Minibinder designs against bacterial large ribosomal subunit protein bL21

Target sequence: MYAVVETGGAQFTVEEGSLIRIQKIDGASGDKVTLDKVLLISDGDKAEVGRPYIERASVEAELVAQDKADKVMTFRYKRRTKSRRTIGHRQAYTELKITRINAPR

Starting binder sequence: QSKRERRYYMQILVYLLRNEEKKAYKLFKKLEIEEKGASEKEAERNFKKLKKATRKAKNNYSSSEKEFEELGIGKIAKIIFEAYRQ

A model of the two together, with the target as the first chain:
């Protein structure tokens, strides 16, 4: 069984045990998180598609980590300026482990 | 490979069904270049074909069945478009 969920303006295809990095949300490691914006659920034979979201569907997850990713160089670097300025924008993210997919019914 | 590819296509099709074409293309281009070794021009051409197939499939999946089967996603695409149809 797999689902497509939307969080932080991005979509993630998940199944139980999936690890995903989402836009940072408040919480600590071990916290339970529910993703309620479910766009699609399928078991491989049947699917439900949201319009835009499937009512009474949810995906449960455990918060694994809060961290910042290293972000690659900006567009200015490609202009061959060879700027030594650090592009130190590190995108904060929350890592979740998907524990359960709740289909409606 | 095929599991990762299937995940990409599910996200791409959901974006196209929501008319989020730029986000769909971003994922599709990544898939074509990284997993299939396509050039950027090949990826763009293939995306135009996928968009046309998706538009037709919204009305009648059978009209695009071959195209989705050639991509290896015929079963998934059929399930999604049949559910989308209402």
């Amino acid at each position: 069984m797999y689902a497509v969920v939307e969080t932080g303006g991005a979509q993630f295809t998940v199944e139980e045990g999936s690890l995903i990095r989402i836009q940072k949300i408040d919480g600590a490691s071990g916290d339970k998180v529910t993703l309620d914006k479910v766009l699609l659920i399928s078991d491989g034979d049947k699917a439900e598609v949201g319009r835009p979201y499937i009512e009474r569907a949810s995906v449960e997850a455990e918060l694994v980590a809060q961290d910042k990713a290293d972000k690659v160089m900006t567009f200015r670097y490609k202009r061959r300026t060879k700027s030594r300025r650090t592009i130190g924008h590190r995108q904060a993210y929350t890592e979740l482990k998907i524990t359960r997919i709740n289909a409606p019914r | 490979q095929s599991k990762r590819e299937r995940r990409y296509y599910m996200q791409i099709l959901v974006y196209l069904l929501r008319n989020e074409e730029k986000k769909a293309y971003k994922l599709f281009k990544k898939l074509e270049i990284e997993e299939k070794g396509a050039s950027e021009k090949e990826a763009e051409r293939n995306f135009k074909k996928l968009k046309k197939a998706t538009r037709k499939a919204k009305n009648n999946y059978s009209s695009s069945e071959k195209e989705f089967e050639e991509l290896g996603i015929g079963k998934i695409a059929k399930i999604i478009f049949e559910a989308y149809r209402q």

The structures described here, and every conclusion drawn about binding, come from computation rather than measurement.

Design 1. The edit is Q to W at position 11, in binder helix 1. The glutamine hydrogen-bonds to the backbone of the target's own Q11 and rests against target T13. Computed binding goes down, and the starting design remains the running best. The variant has no reliable placement on the target, so its contacts are unknown. A bulky indole may be a poor substitute for a slim amide beside this strand.

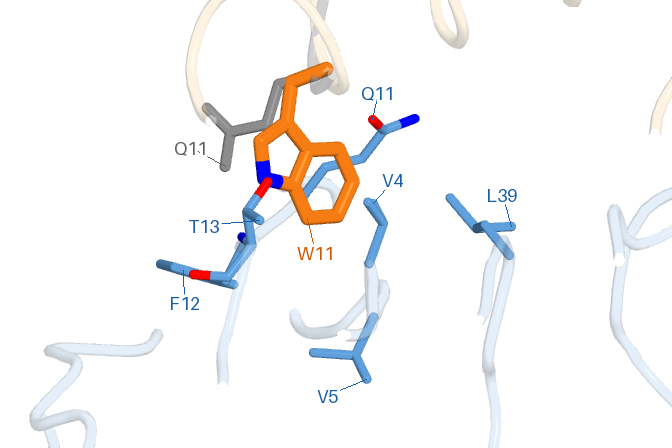
Q to W at position 11, with the variant laid onto the earlier pose near target Q11, F12 and T13; the old side chain is gray, the new one orange and target residues blue. The close-ups each come from a single predicted structure, whose polar contacts are dashed; the text counts only contacts that most of the models share.

Design 2. Two edits come together: Q to Y at position 11 and K to E at position 23. Binder Q11 touches target Q11 and T13, while K23, in helix 2, hydrogen-bonds to the backbone of target G9. The pair is predicted to bind worse, and no dependable pose emerges. Either the aromatic ring or the charge reversal could be responsible.

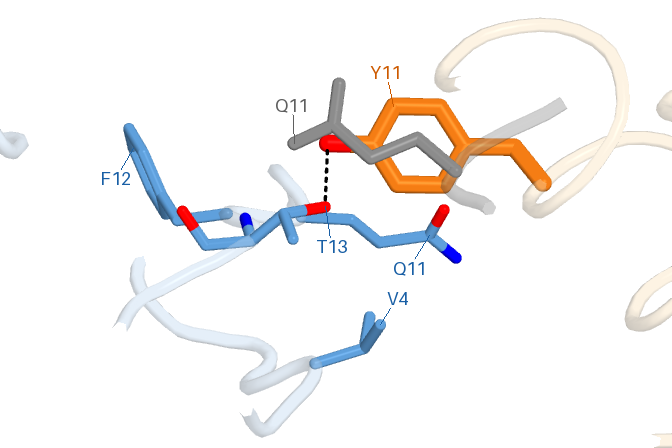
Q to Y at position 11, with target V4, Q11, F12 and T13.

Design 3. The edit is V to E at position 14, where the helix 1 valine sits against target L39 and L40. The modelled interaction gets weaker, and the binder's placement becomes uncertain. Pressing a carboxylate against leucines probably costs it water without offering a polar partner.

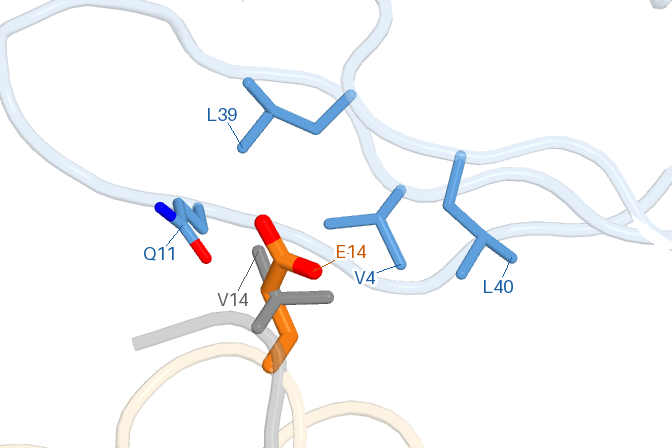
V to E at position 14, with target V4, L39 and L40.

Design 4. Helix 1 takes R to V at position 6 and R to M at position 7. R6 has no lasting target contact. R7 lies on target T13, forms a salt bridge with target E15 and hydrogen-bonds to target S18. This design is superior by the score and becomes the running best. V6 still has no steady partner, while M7 lies across target Y2, T13 and V14. Binder K3 gains contact with target Y2 and binder M10 with target L40, and binder Q11 shifts its packing from target T13 to target Q11. Nonpolar packing may be worth more here than the arginine's polar bonds, though neither edit is tested alone.

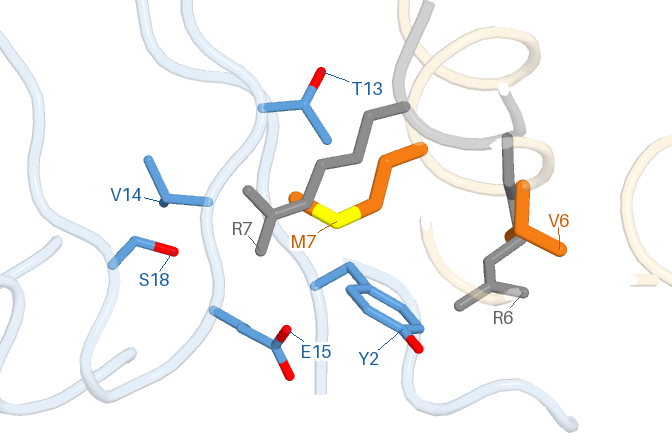
R to V at position 6 and R to M at position 7, with target Y2, T13, V14, E15 and S18.

Design 5. The edit is I to N at position 79, in helix 5, where the isoleucine leans on target G44, D45, K46 and A47. Computed binding goes up, so the edit is carried forward. N79 hydrogen-bonds to the backbone of target G44 and D45 and still touches K46. Binder M7 also gains a backbone hydrogen bond to target T13. A compact amide probably suits the loop's exposed polar backbone better than a hydrocarbon does.

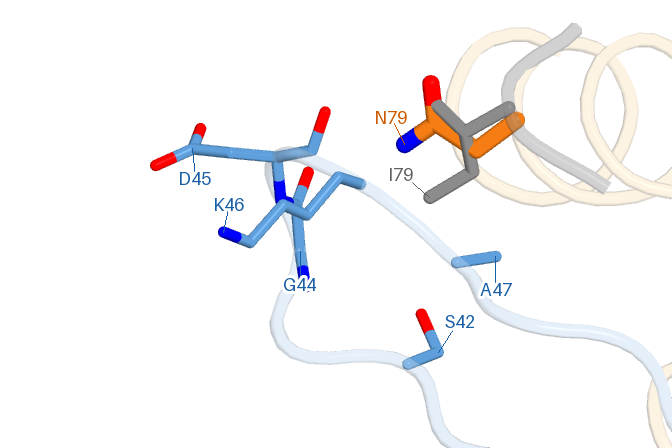
I to N at position 79, with target G44, D45, K46 and A47.

Design 6. The edit is V to T at position 14, where the valine now touches target V4, L39 and L40. Predicted binding is about the same, and the running best keeps valine. T14 holds on to target V4 and L39 but not L40. Binder M10 reaches target V4, and binder R18 hydrogen-bonds to the backbone of target P52. Threonine is uncharged and shaped like valine, which may be why it is tolerated where glutamate is not.

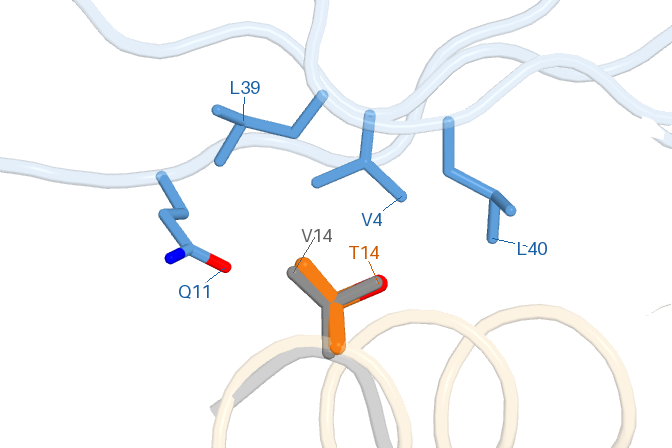
V to T at position 14, with target V4, L39 and L40.

Design 7. The edit is K to P at position 3, near the start of helix 1. The lysine lies against target Y2 and E15 and forms a salt bridge with the latter. The edit is expected to hurt and is dropped. P3 only grazes target Y2, and binder Q11 stops packing against target Q11. The likely cost is the loss of a long, positive side chain able to reach both the ring and the acid.

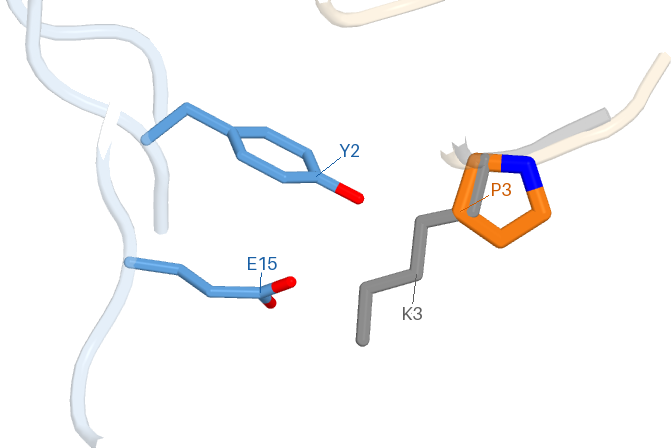
K to P at position 3, with target Y2 and E15.

Design 8. The edit is R to W at position 85, a helix 5 residue that only brushes target R51. Computed binding goes down sharply, so arginine stays. W85 has the same marginal contact, and binder N79 loses its packing on target K46. These small changes do not explain so large a drop.

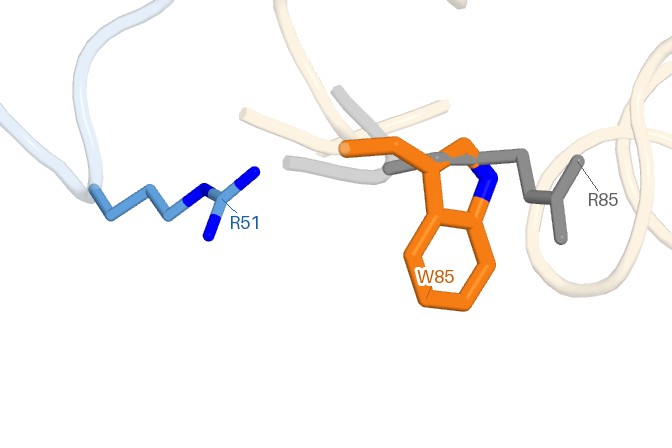
R to W at position 85, with target R51.

Design 9. The edit is R to P at position 18, in helix 1. The arginine forms a salt bridge with target E6 and rests on target L39. The variant is predicted to bind far worse and is set aside. P18 touches target P52, and contacts shift across the interface. Binder M10, Q11 and Y84 gain contacts with target V4, T13 and R51, respectively. Binder M7 loses target V14, binder V14 loses target V4, and binder K75 loses its hydrogen bond to target G44. Proline lacks a backbone NH and may distort the helix enough to reseat the binder.

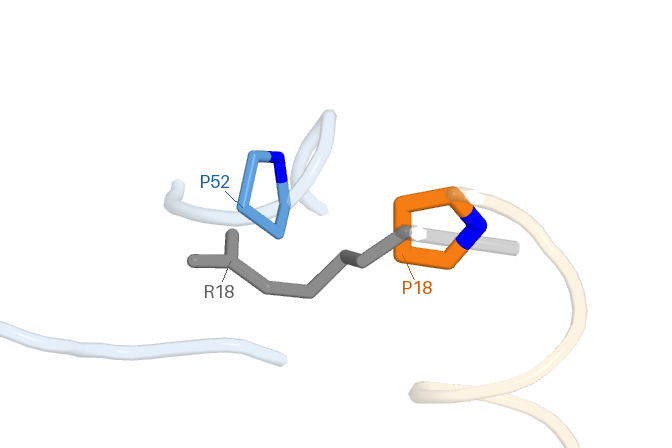
R to P at position 18, with the old binder laid onto the new pose beside target P52.

Design 10. The edit is R to T at position 18, replacing the same arginine that contacts target E6 and L39. The modelled interaction gets stronger, making this the running best. T18 hydrogen-bonds to target Q11. Binder Q11 trades its bond to the target Q11 backbone for bonds to that residue's side chain and to both the side chain and backbone of target T13. Binder M7 loses its backbone bond to T13, and binder M10 its packing there. The salt bridge appears dispensable when a short hydroxyl side chain supports this network, which suggests that proline's problem lies in its backbone.

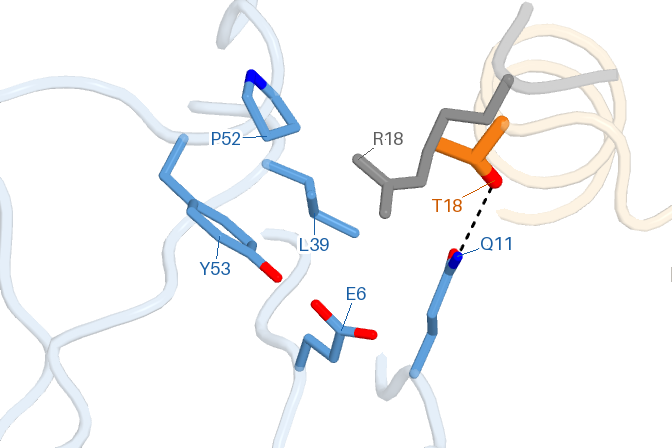
R to T at position 18, with target E6, Q11, L39, P52 and Y53.

Design 11. The edits are E to T at position 20 and I to G at position 80. E20, in a binder loop, makes only glancing contact with target Q11, while I80, in helix 5, sits on target L40. The design is greatly inferior by the score, with no trustworthy pose. Glycine would remove a nonpolar contact and could loosen the helix, but its effect cannot be separated from the loop edit.

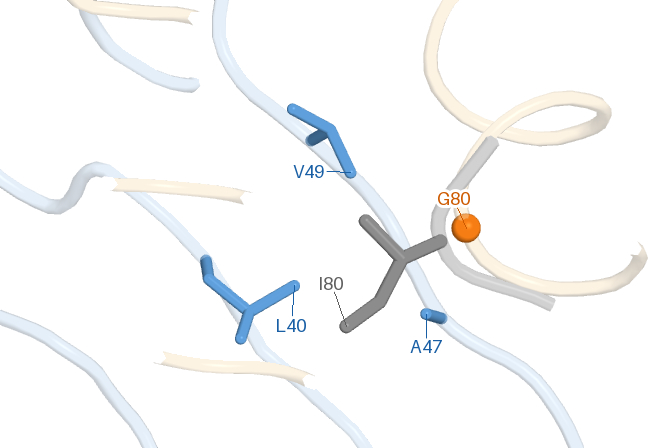
I to G at position 80, with target L40, A47 and V49.

Design 12. The edit is E to K at position 21, a helix 2 residue with no persistent target contact. Computed binding is essentially unchanged, and the edit is not kept. K21 finds no partner either, so the charge here probably matters little.

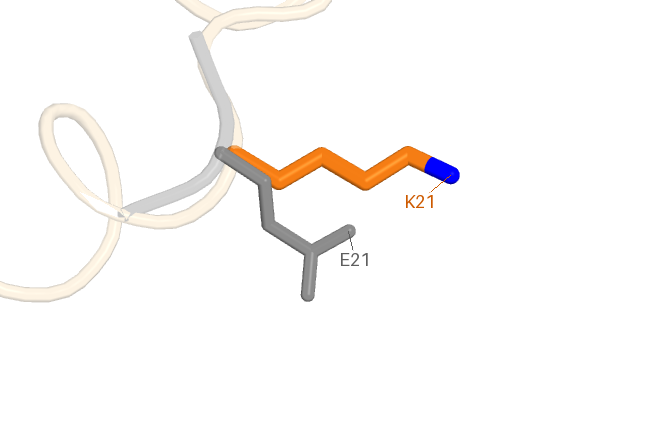
E to K at position 21, with no target residue close enough to draw.

Design 13. The edits are Q to R at position 11 and Y to F at position 15. Binder Q11 hydrogen-bonds to target Q11 and T13, and binder Y15 rests against target Q11. The modelled interaction gets much weaker, and the complex has no reliable arrangement. A longer, charged arginine might not reproduce the amide's bonds, but this pair alone cannot show which edit matters.

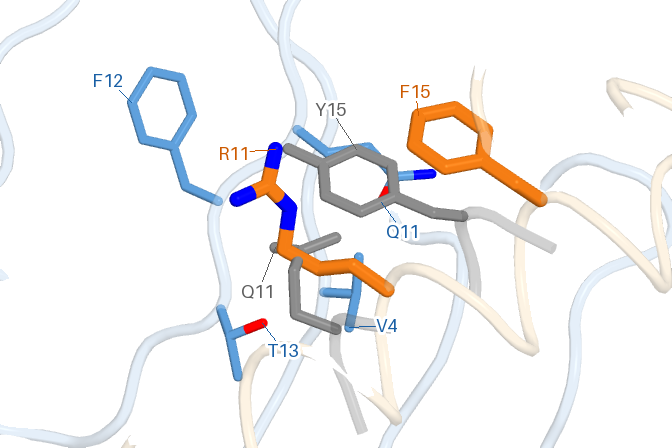
Q to R at position 11 and Y to F at position 15, with target V4, Q11, F12 and T13.

Design 14. K to P at position 3 is tried on the present running best, where the lysine still touches target Y2 and pairs with target E15. Computed binding falls steeply, and lysine is retained. Once more P3 scarcely reaches Y2, and binder Q11 loses its packing on target Q11. The repeat supports a role for the lysine's reach and charge, although proline may also disturb the helix.

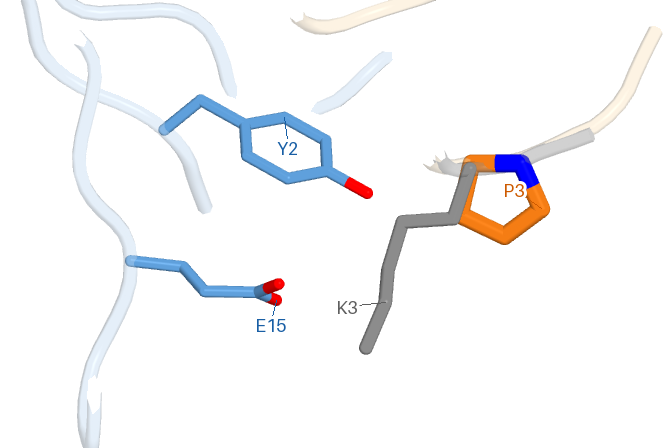
K to P at position 3, with target Y2 and E15.

Design 15. The edit is N to Y at position 79. In the current model, the asparagine only lightly touches target G44, D45, K46 and A47. The edit is expected to hurt badly and is discarded. No convincing pose is found. Tyrosine may be too large for a spot that accepts isoleucine and favors asparagine.

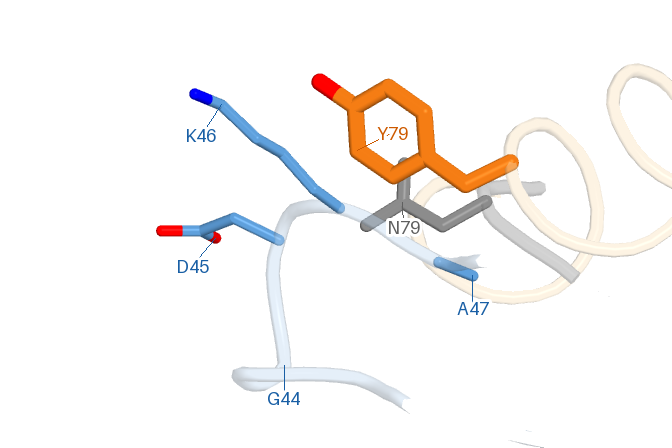
N to Y at position 79, with target G44, D45, K46 and A47.

Design 16. Y to F at position 15 is made alone, altering the ring that rests on target Q11. Predicted binding holds roughly level, and the running best keeps tyrosine. F15 makes the same contact, so the hydroxyl seems unnecessary. This points to the arginine at position 11 as the likely cause of the drop in design 13.

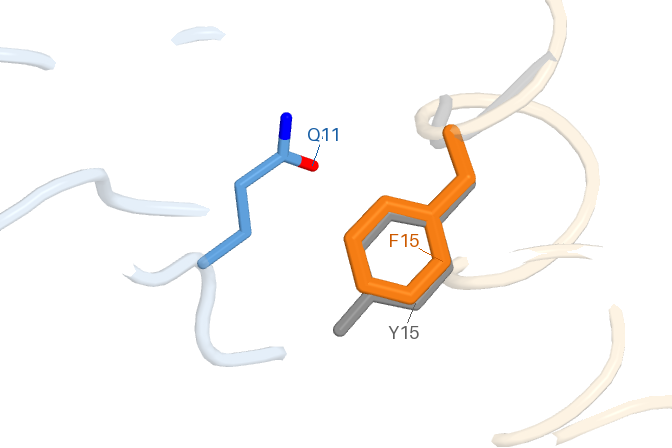
Y to F at position 15, with target Q11.

Design 17. The edit is M to L at position 10, where the helix 1 methionine touches target Y2 and L40. The variant is predicted to bind better and becomes the running best. L10 keeps both contacts and adds target S42. Binder V6 now meets target Y2 and binder N79 packs against target K46, while binder A83 and Y84 lose contact with target V49. The branched, less flexible leucine may fit this largely nonpolar surface more snugly.

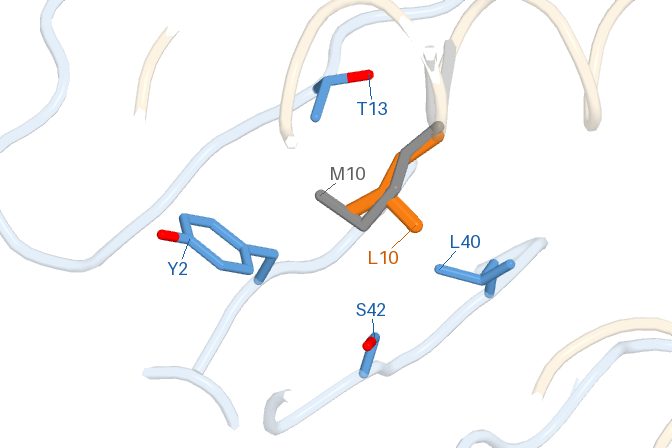
M to L at position 10, with target Y2, T13, L40 and S42.

Design 17 is the best overall, carrying V6, M7, L10, T18 and N79. It is predicted to bind far better than the starting design, and its modelled interface is confident.

Final binder sequence: QSKREVMYYLQILVYLLTNEEKKAYKLFKKLEIEEKGASEKEAERNFKKLKKATRKAKNNYSSSEKEFEELGIGKIAKNIFEAYRQ

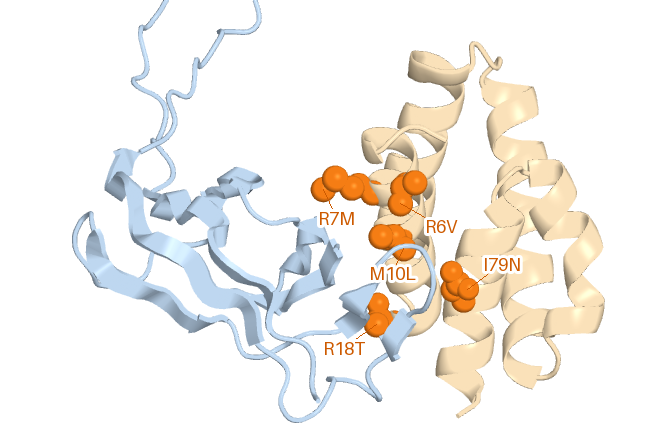
The final complex, with the target pale blue, the binder pale orange and side chains that differ from the start as orange spheres.

The predictions favor a binder whose helix 1 lays nonpolar side chains on the target's strands. Binder V6, M7 and L10 gather around target Y2, and binder V14 covers target V4, L39 and L40. Polar residues complete this face: lysine at binder position 3 for target E15, glutamine at 11 for target Q11 and T13, and threonine at 18 for target Q11. Position 15 accepts tyrosine or phenylalanine.

In helix 5, the predictions favor a compact amide at 79 beside the target's G44 loop. The final model also has binder K75 paired with target D45, binder I80 on target L40, and backbone hydrogen bonds linking binder A83, Y84 and Q86 with target R51, though these contacts are not tested individually.

The computed results argue against proline at binder positions 3 and 18, a negative charge at 14, bulky replacements at 11, tyrosine at 79 and tryptophan at 85. Glycine at 80 and glutamate at 23 are suspect, but each appears only alongside another edit.